# Design review of an antibody Fv against a DUF2249 protein

The surface covered by this antibody Fv consisted mostly of β-strands, together with neighboring loops and a little helix. It belonged to a DUF2249 domain-containing protein from Bacteroidota, and the sequence used may represent a single domain. Every structure and effect reported here came from a model's prediction of the interface, not from measurement.

Target sequence: MPTEKQEEIILNIPKVEPQQKHALIFKVFETQQPGASFIIHNNHDPKPVFYQLQALHGDTFSWDYLQQGPQWWDIRVSKNLESSK

Starting design: VH: EVQLVQSGAEVKKPGASVKVSCKASGYSISGSYFHWVRQAPGQGLEWIGGIYVANGETKYRQKFQGRVTMTADTSTSTVYMELSSLRSEDTAVYYCARLQKVISPNRTSYTVTVWGQGTLVTVSS VL: DVQVTQSPSSLSASVGDRVTITCRSSQSLEDSNGDSGLSWYLHKPGKAPQLLIYEIDSQASGVPDRFSGSGSGTDFTLTISSLQPEDFATYYCMQVRNLRLTFGQGTKVEIK

In silico complex, binder last:
Amino acid sequence: MPTEKQEEIILNIPKVEPQQKHALIFKVFETQQPGASFIIHNNHDPKPVFYQLQALHGDTFSWDYLQQGPQWWDIRVSKNLESSK
Amino acid sequence: EVQLVQSGAEVKKPGASVKVSCKASGYSISGSYFHWVRQAPGQGLEWIGGIYVANGETKYRQKFQGRVTMTADTSTSTVYMELSSLRSEDTAVYYCARLQKVISPNRTSYTVTVWGQGTLVTVSS
Amino acid sequence: DVQVTQSPSSLSASVGDRVTITCRSSQSLEDSNGDSGLSWYLHKPGKAPQLLIYEIDSQASGVPDRFSGSGSGTDFTLTISSLQPEDFATYYCMQVRNLRLTFGQGTKVEIK
């Protein structure tokens, strides 16, 4: 089996079933390696997801708007590097 | 930020080979698909082939099969395209491109989000 | 082999015009096994191509709202709702199928 790789992926949220959108975002975040990122592409501001990630994971990630509407929101969510070596 | 930086312009004679490099910065290339696309003067964009870096698997457009070789060196984050038996019709700007995975619930789709700056290859007698 | 045909090959338009470019593929995206996609690119001489639309109708980050995509099956459309001076370029649709890329022949948009 190929080893999983840390490429940055785009989550095309408007095409996800409404009841699955939230679960997909959290699953992707939780499986990211330290230092990896993914992009949320959405048709409205997913700011509630930021607050929920912060509540669950604290300051372990960054949230960077690449586009802030009016029609499309794109956010890079980056998981912080671990300090261990 | 992710950037793809290609080697400089080349002038070649018919029958020679050219090897164009494409160095990625800002991320690991091992899990990525890299493709090569060219544009001859007055022509559209033409796909040449691609490579999956992790295992070295390649796919080439049939018209280039037998003349093109794509390789990658993960230690230098560089992908290469070598085109042999050059003809004047191979004069073009050659682009490297990174295919990015887009997740949808029923399918994985792909698009090109990052392009190299292009490498002019001129084949003339 | 997938074939992708754009229409028109070129057009002349004025700033402010609505521009529509079509793309027809010989193979439906709906018949693929998930390694497919349909995207649109802008290309100006001396510059790398720029992604505009991916997955039929999703705008790439930083692309102005005047660019939109639509379609299904084999027929796809790029629309520029109000042409701006910086939009004079050649536009390409591209289909990914089985990790192979097929570009349309391009549509050159020129200022009238």

Residues are numbered sequentially along each chain, without an antibody numbering scheme. In the starting design, CDR-H3 ran along a target strand, making backbone-to-backbone hydrogen bonds from heavy Lys101 to target Ile10 and from heavy Ile103 to target Ile10 and Asn12. CDR-L2 and the adjoining framework met target Asn12, Lys15, His41 and Trp72. Each variant was made from and compared with the reference, meaning the best design so far, initially the starting design.

## Light N98G

Predicted binding was unchanged by light N98G. Neither the asparagine nor the glycine at this CDR-L3 position kept a steady contact with the target. Elsewhere, heavy Tyr52 gained a hydrogen bond to target Glu4 and light Asp65 settled against target Gln71, without evident benefit.

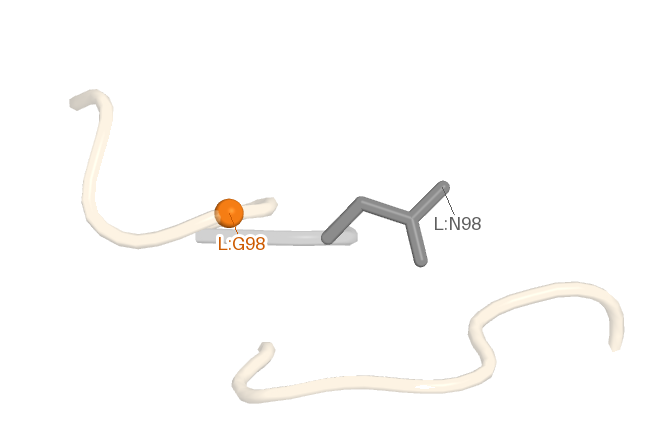
Light N98G, with the old side chain in gray and the new in orange; target residues, blue in these close-ups, are too distant to appear here. Throughout, dashed lines are the polar contacts of just the one model drawn; some don't hold up in repeat predictions, and the text doesn't count them.

## Light Q59S

Light Q59S, in CDR-L2, had a neutral predicted effect. The glutamine had rested against Trp72 in a target loop, and the serine kept that contact while adding a hydrogen bond to the same residue. Either polar side chain apparently suited this spot.

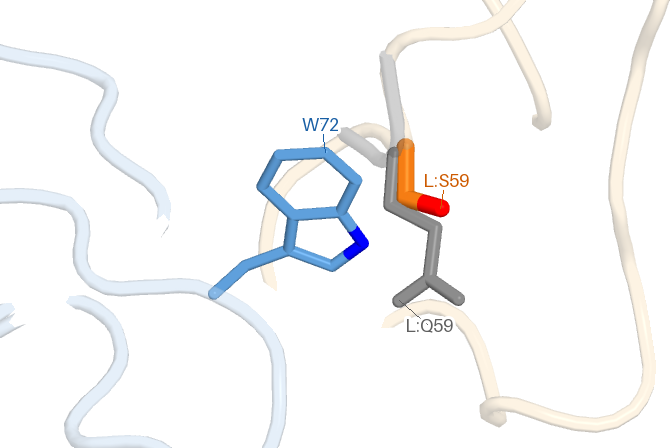
Light Q59S beside target Trp72.

## Light D57I

The calculation neither favored nor disfavored light D57I. The aspartate in CDR-L2 had formed a salt bridge with target Lys15, whereas the isoleucine only grazed target Trp72. The backbone hydrogen bond from light Glu55 to target Lys15 also disappeared, and light Asp65 met target Gln71. The salt bridge seemed dispensable, perhaps because the attraction within a surface ion pair is often offset by the cost of shedding water.

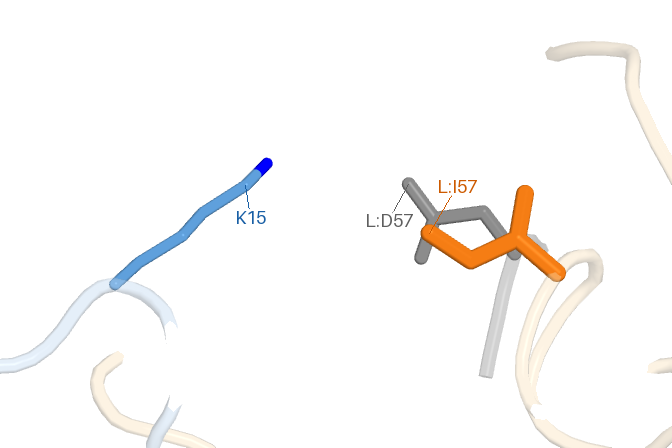
Light D57I with target Lys15.

## Heavy P105G

Heavy P105G brought a large predicted gain, and this variant became the reference. The proline in CDR-H3 had lain against target Lys15 and Val16. The glycine made only faint contact with target Val16 and Leu24, but nearby heavy Ile103 now reached Leu24, which sat in a target helix.

Proline restricts the backbone, while glycine permits conformations that other residues disfavor. The mutation may therefore have let the loop settle more comfortably just beyond its pairing with the target strand, although a single substitution could not separate added freedom from reduced bulk.

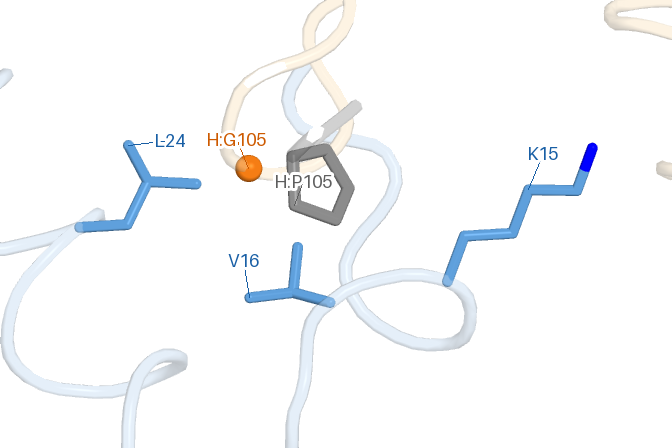
Heavy P105G among target Lys15, Val16 and Leu24.

## Light Y54T

Added to the P105G reference, light Y54T left predicted binding about the same. The framework tyrosine had hydrogen-bonded to target His41, and the shorter threonine found no lasting partner. Heavy Ile103 also lost target Leu24. Meanwhile, heavy Gly31 gained a backbone hydrogen bond with target Glu8, heavy Ala54 met target Lys5, and heavy Lys101 formed a salt bridge with target Glu7. These additions may have balanced the losses.

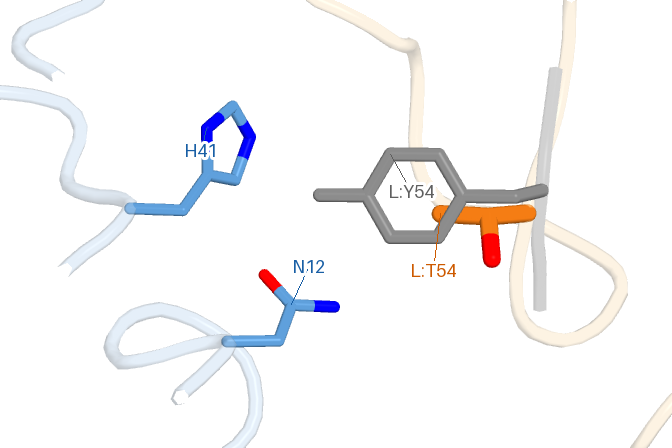
Light Y54T with target Asn12 and His41.

## Light E55Y

Light E55Y produced neither a predicted gain nor a loss. The glutamate in CDR-L2 had hydrogen-bonded to target Asn12 and engaged target Lys15 through both packing and a backbone hydrogen bond. The tyrosine retained only the packing, plausibly because an aromatic ring is a good neighbor for lysine.

Heavy Ser104 picked up a hydrogen bond to target Asn12 and a contact with Lys15. Light Ser61 moved its hydrogen bond from target Asp74 to the backbone of target Leu66, and heavy Ile103 lost contact with target Ile9 and Leu24.

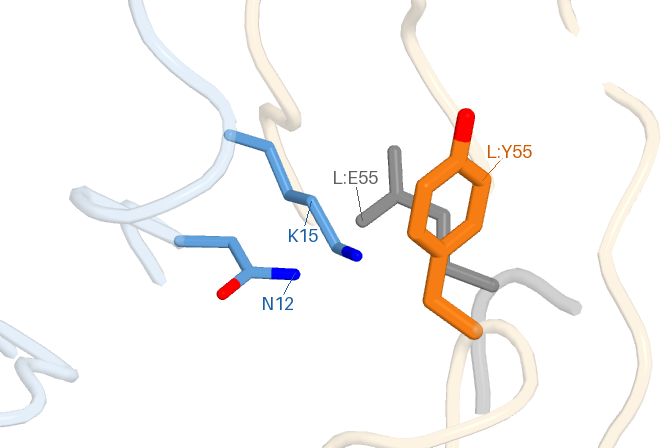
Light E55Y beside target Asn12 and Lys15.

## Light E55R

Predicted binding was reduced by light E55R. The arginine kept none of the glutamate's contacts with target Asn12 and Lys15, and heavy Ile103 parted from target Leu24. New hydrogen bonds from heavy Ser104, heavy Tyr110 and light Ser61 to target Asn12, Glu7 and His41, respectively, did not compensate. Since uncharged tyrosine had been tolerated, the likely problem was a positive charge near target Lys15.

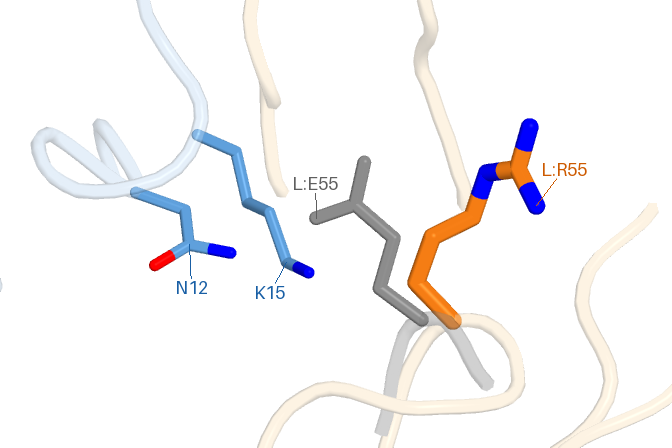
Light E55R with target Asn12 and Lys15.

## Light E55K

Light E55K was strongly disfavored by the calculation. The lysine likewise gave up the glutamate's contacts and held none of its own. Heavy Ile103 lost target Leu24 and light Gln59 lost target Trp72, although heavy Gly31 and Ser104 gained hydrogen bonds with target Glu8 and Asn12, respectively. The result supported the inference of charge repulsion, but the contacts did not establish why lysine fared worse than arginine.

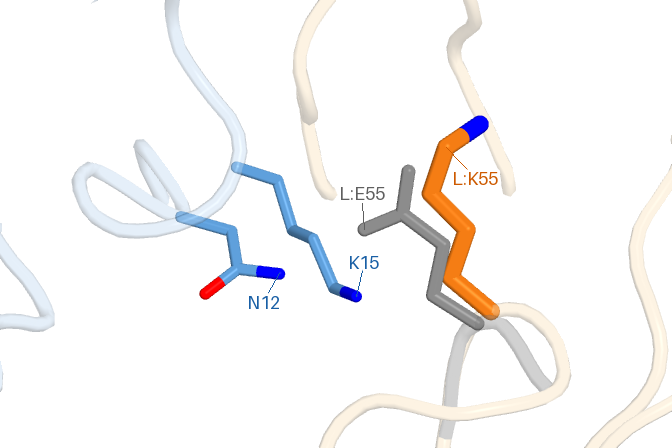
Light E55K alongside target Asn12 and Lys15.

## Light N33D

Light N33D improved predicted binding and was carried forward with heavy P105G as the new reference. This CDR-L1 position had no persistent target contact before or after the mutation. The only addition, light Asp65 against target Gln71, had also appeared in neutral variants, so the contacts did not explain the gain. A longer-range electrostatic effect or a shift in loop conformation was possible.

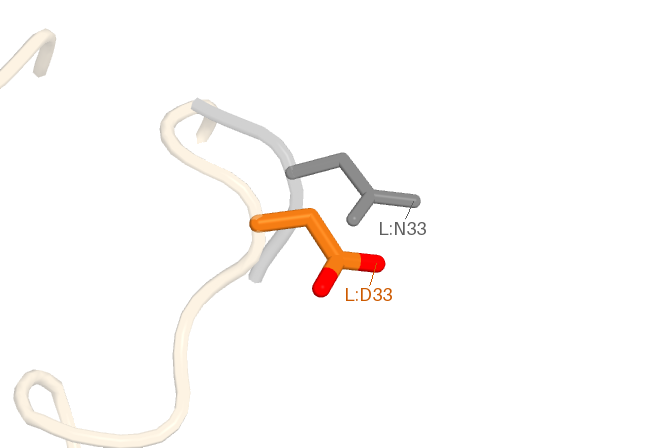
Light N33D, with no target residue near enough to be drawn.

## Heavy G31N

Against the new reference, heavy G31N made no appreciable difference to predicted binding. The glycine in CDR-H1 had brushed target Lys5 and Glu7, and the asparagine extended this light contact to Glu4. Light Ser58 also came against target His41. The added amide seemed to find no firm partner in the charged target loop.

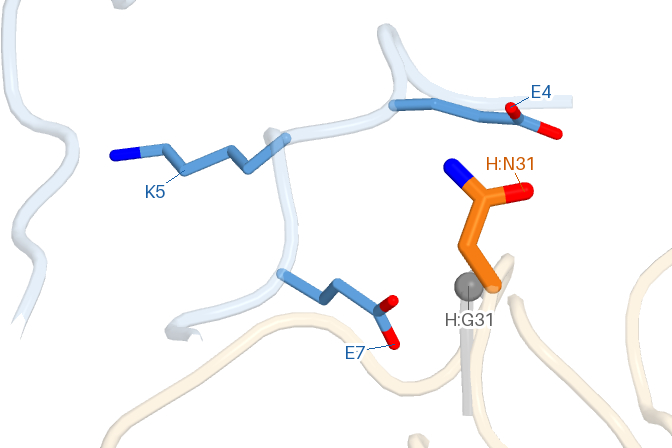
Heavy G31N near target Glu4, Lys5 and Glu7, with the old binder superimposed on the new pose.

## Heavy V102F

A large predicted loss followed heavy V102F. Both valine and phenylalanine sat against target Ile10, in the middle of the paired stretch of CDR-H3, but the surrounding interface changed. Light Tyr54, Gln59 and Asp65 lost their packing with target His41, Trp72 and Gln71, respectively. Heavy Glu1, Tyr33 and Tyr52 gained contacts with target Leu66, Glu7 and Lys5. This pattern suggested that the bulky ring shifted the Fv and loosened the fit of the light chain.

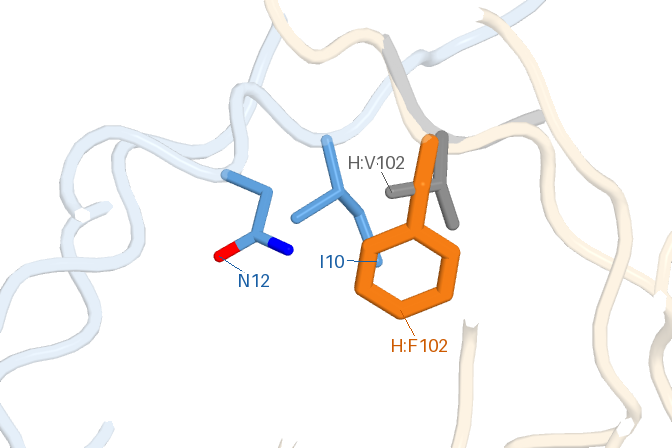
Heavy V102F with target Ile10 and Asn12.

## Heavy S30R

Heavy S30R was expected neither to help nor to hurt. The serine in CDR-H1 had touched target Lys5, while the arginine made no stable contact, despite the glutamates in that target loop. The original contact probably contributed little.

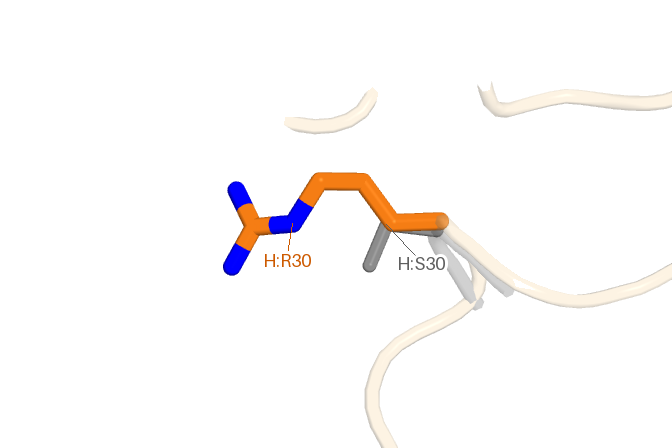
Heavy S30R, with the old binder overlaid on the new pose and no target residue close enough to show.

## Heavy Y52D

Predicted binding held steady with heavy Y52D. The tyrosine in CDR-H2 had leaned against target Glu4 and hydrogen-bonded to it, and the aspartate did neither. Together with the CDR-H1 variants, this suggested that contacts with the target's N-terminal loop carried little weight.

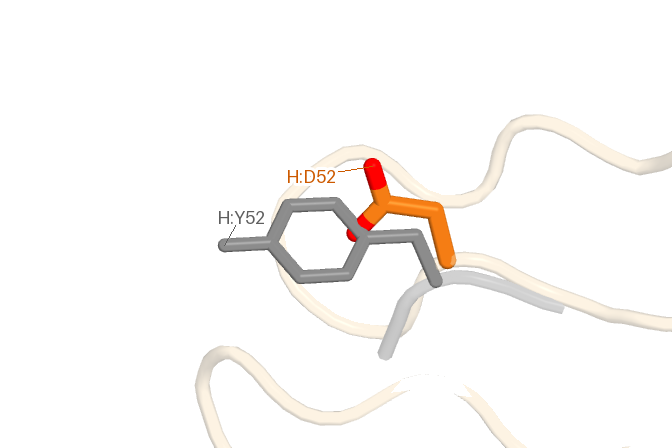
Heavy Y52D, with the old binder placed on the new pose and no target residue within drawing range.

## Heavy I103L

The predicted effect of heavy I103L was negative. The leucine preserved the backbone hydrogen bonds with target Ile10 and Asn12 and the packing against target Ile9 and Leu11, but no longer reached Leu24. Light Asp65 also left target Gln71. Because neutral variants had lost the Leu24 contact too, that loss was an incomplete explanation. Isoleucine's β-branched shape favors an extended backbone and may have supported the strand pairing better.

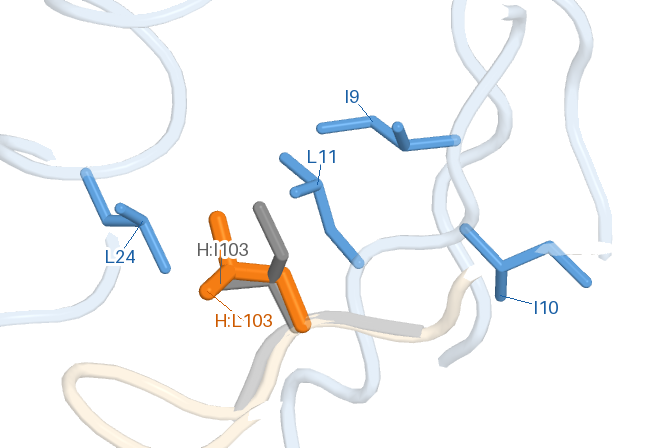
Heavy I103L among target Ile9, Ile10, Leu11 and Leu24.

## Heavy S104L

Heavy S104L was expected to hurt binding. The serine in CDR-H3 had only skimmed target Asn12, Lys15 and Val16, whereas the leucine pressed against Asn12 and Lys15. Light Ser58 gained contact with target His41, but light Glu55 lost its hydrogen bond to target Asn12. The larger, nonpolar side chain may have crowded this polar junction and, unlike serine, could offer no replacement hydrogen bond.

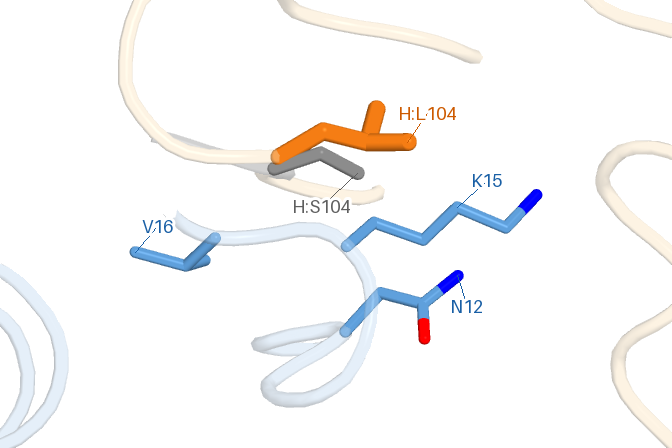
Heavy S104L with target Asn12, Lys15 and Val16.

## Heavy T113L

The calculation was indifferent to heavy T113L. The threonine, late in CDR-H3, had made marginal contact with target Ile10, and the leucine had no consistent contact. Extra hydrophobic bulk apparently found no use there.

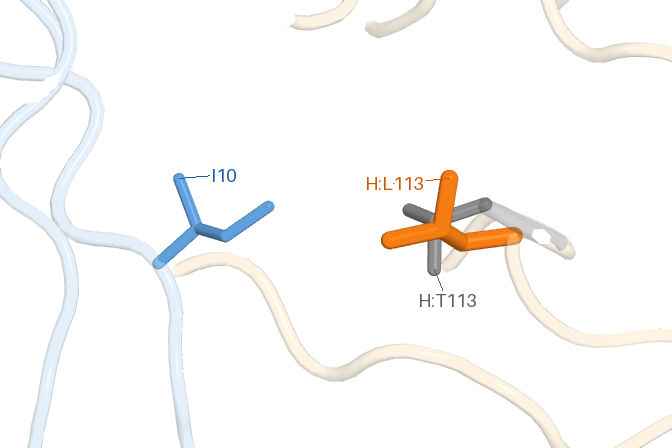
Heavy T113L with target Ile10.

## The final design

The best design combined heavy P105G and light N33D. Its predicted binding was greatly improved over the start, and its interface was modelled with confidence.

Final design: VH: EVQLVQSGAEVKKPGASVKVSCKASGYSISGSYFHWVRQAPGQGLEWIGGIYVANGETKYRQKFQGRVTMTADTSTSTVYMELSSLRSEDTAVYYCARLQKVISGNRTSYTVTVWGQGTLVTVSS VL: DVQVTQSPSSLSASVGDRVTITCRSSQSLEDSDGDSGLSWYLHKPGKAPQLLIYEIDSQASGVPDRFSGSGSGTDFTLTISSLQPEDFATYYCMQVRNLRLTFGQGTKVEIK

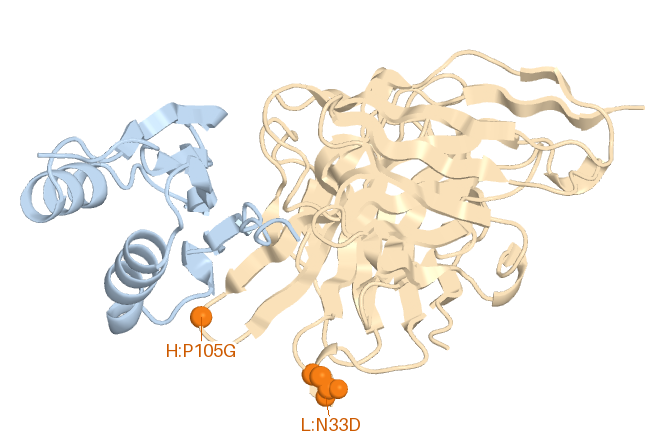
The whole final complex, with the target in pale blue, the binder in pale orange, and the mutations heavy P105G and light N33D as orange spheres.

## What this target wanted from a binder

The predictions favored a CDR-H3 paired through heavy Lys101 and Ile103 with the backbone of target Ile10 and Asn12. Along that stretch they preferred compact valine at heavy 102, β-branched isoleucine at heavy 103 against target Ile9, Leu11 and Leu24, small polar serine at heavy 104, and glycine over proline at heavy 105. Each preference rested on a single comparison.

On the light chain, the calculation accepted glutamate or tyrosine at position 55, beside target Lys15, and favored aspartate at position 33 for reasons that remained unclear. It tolerated the individual mutations at light 54, 57, 59 and 98 and at heavy 30, 31, 52 and 113. The changes it disfavored, and so the ones to avoid, were an aromatic ring at heavy 102, leucine at heavy 103 or 104, and a positive charge at light 55.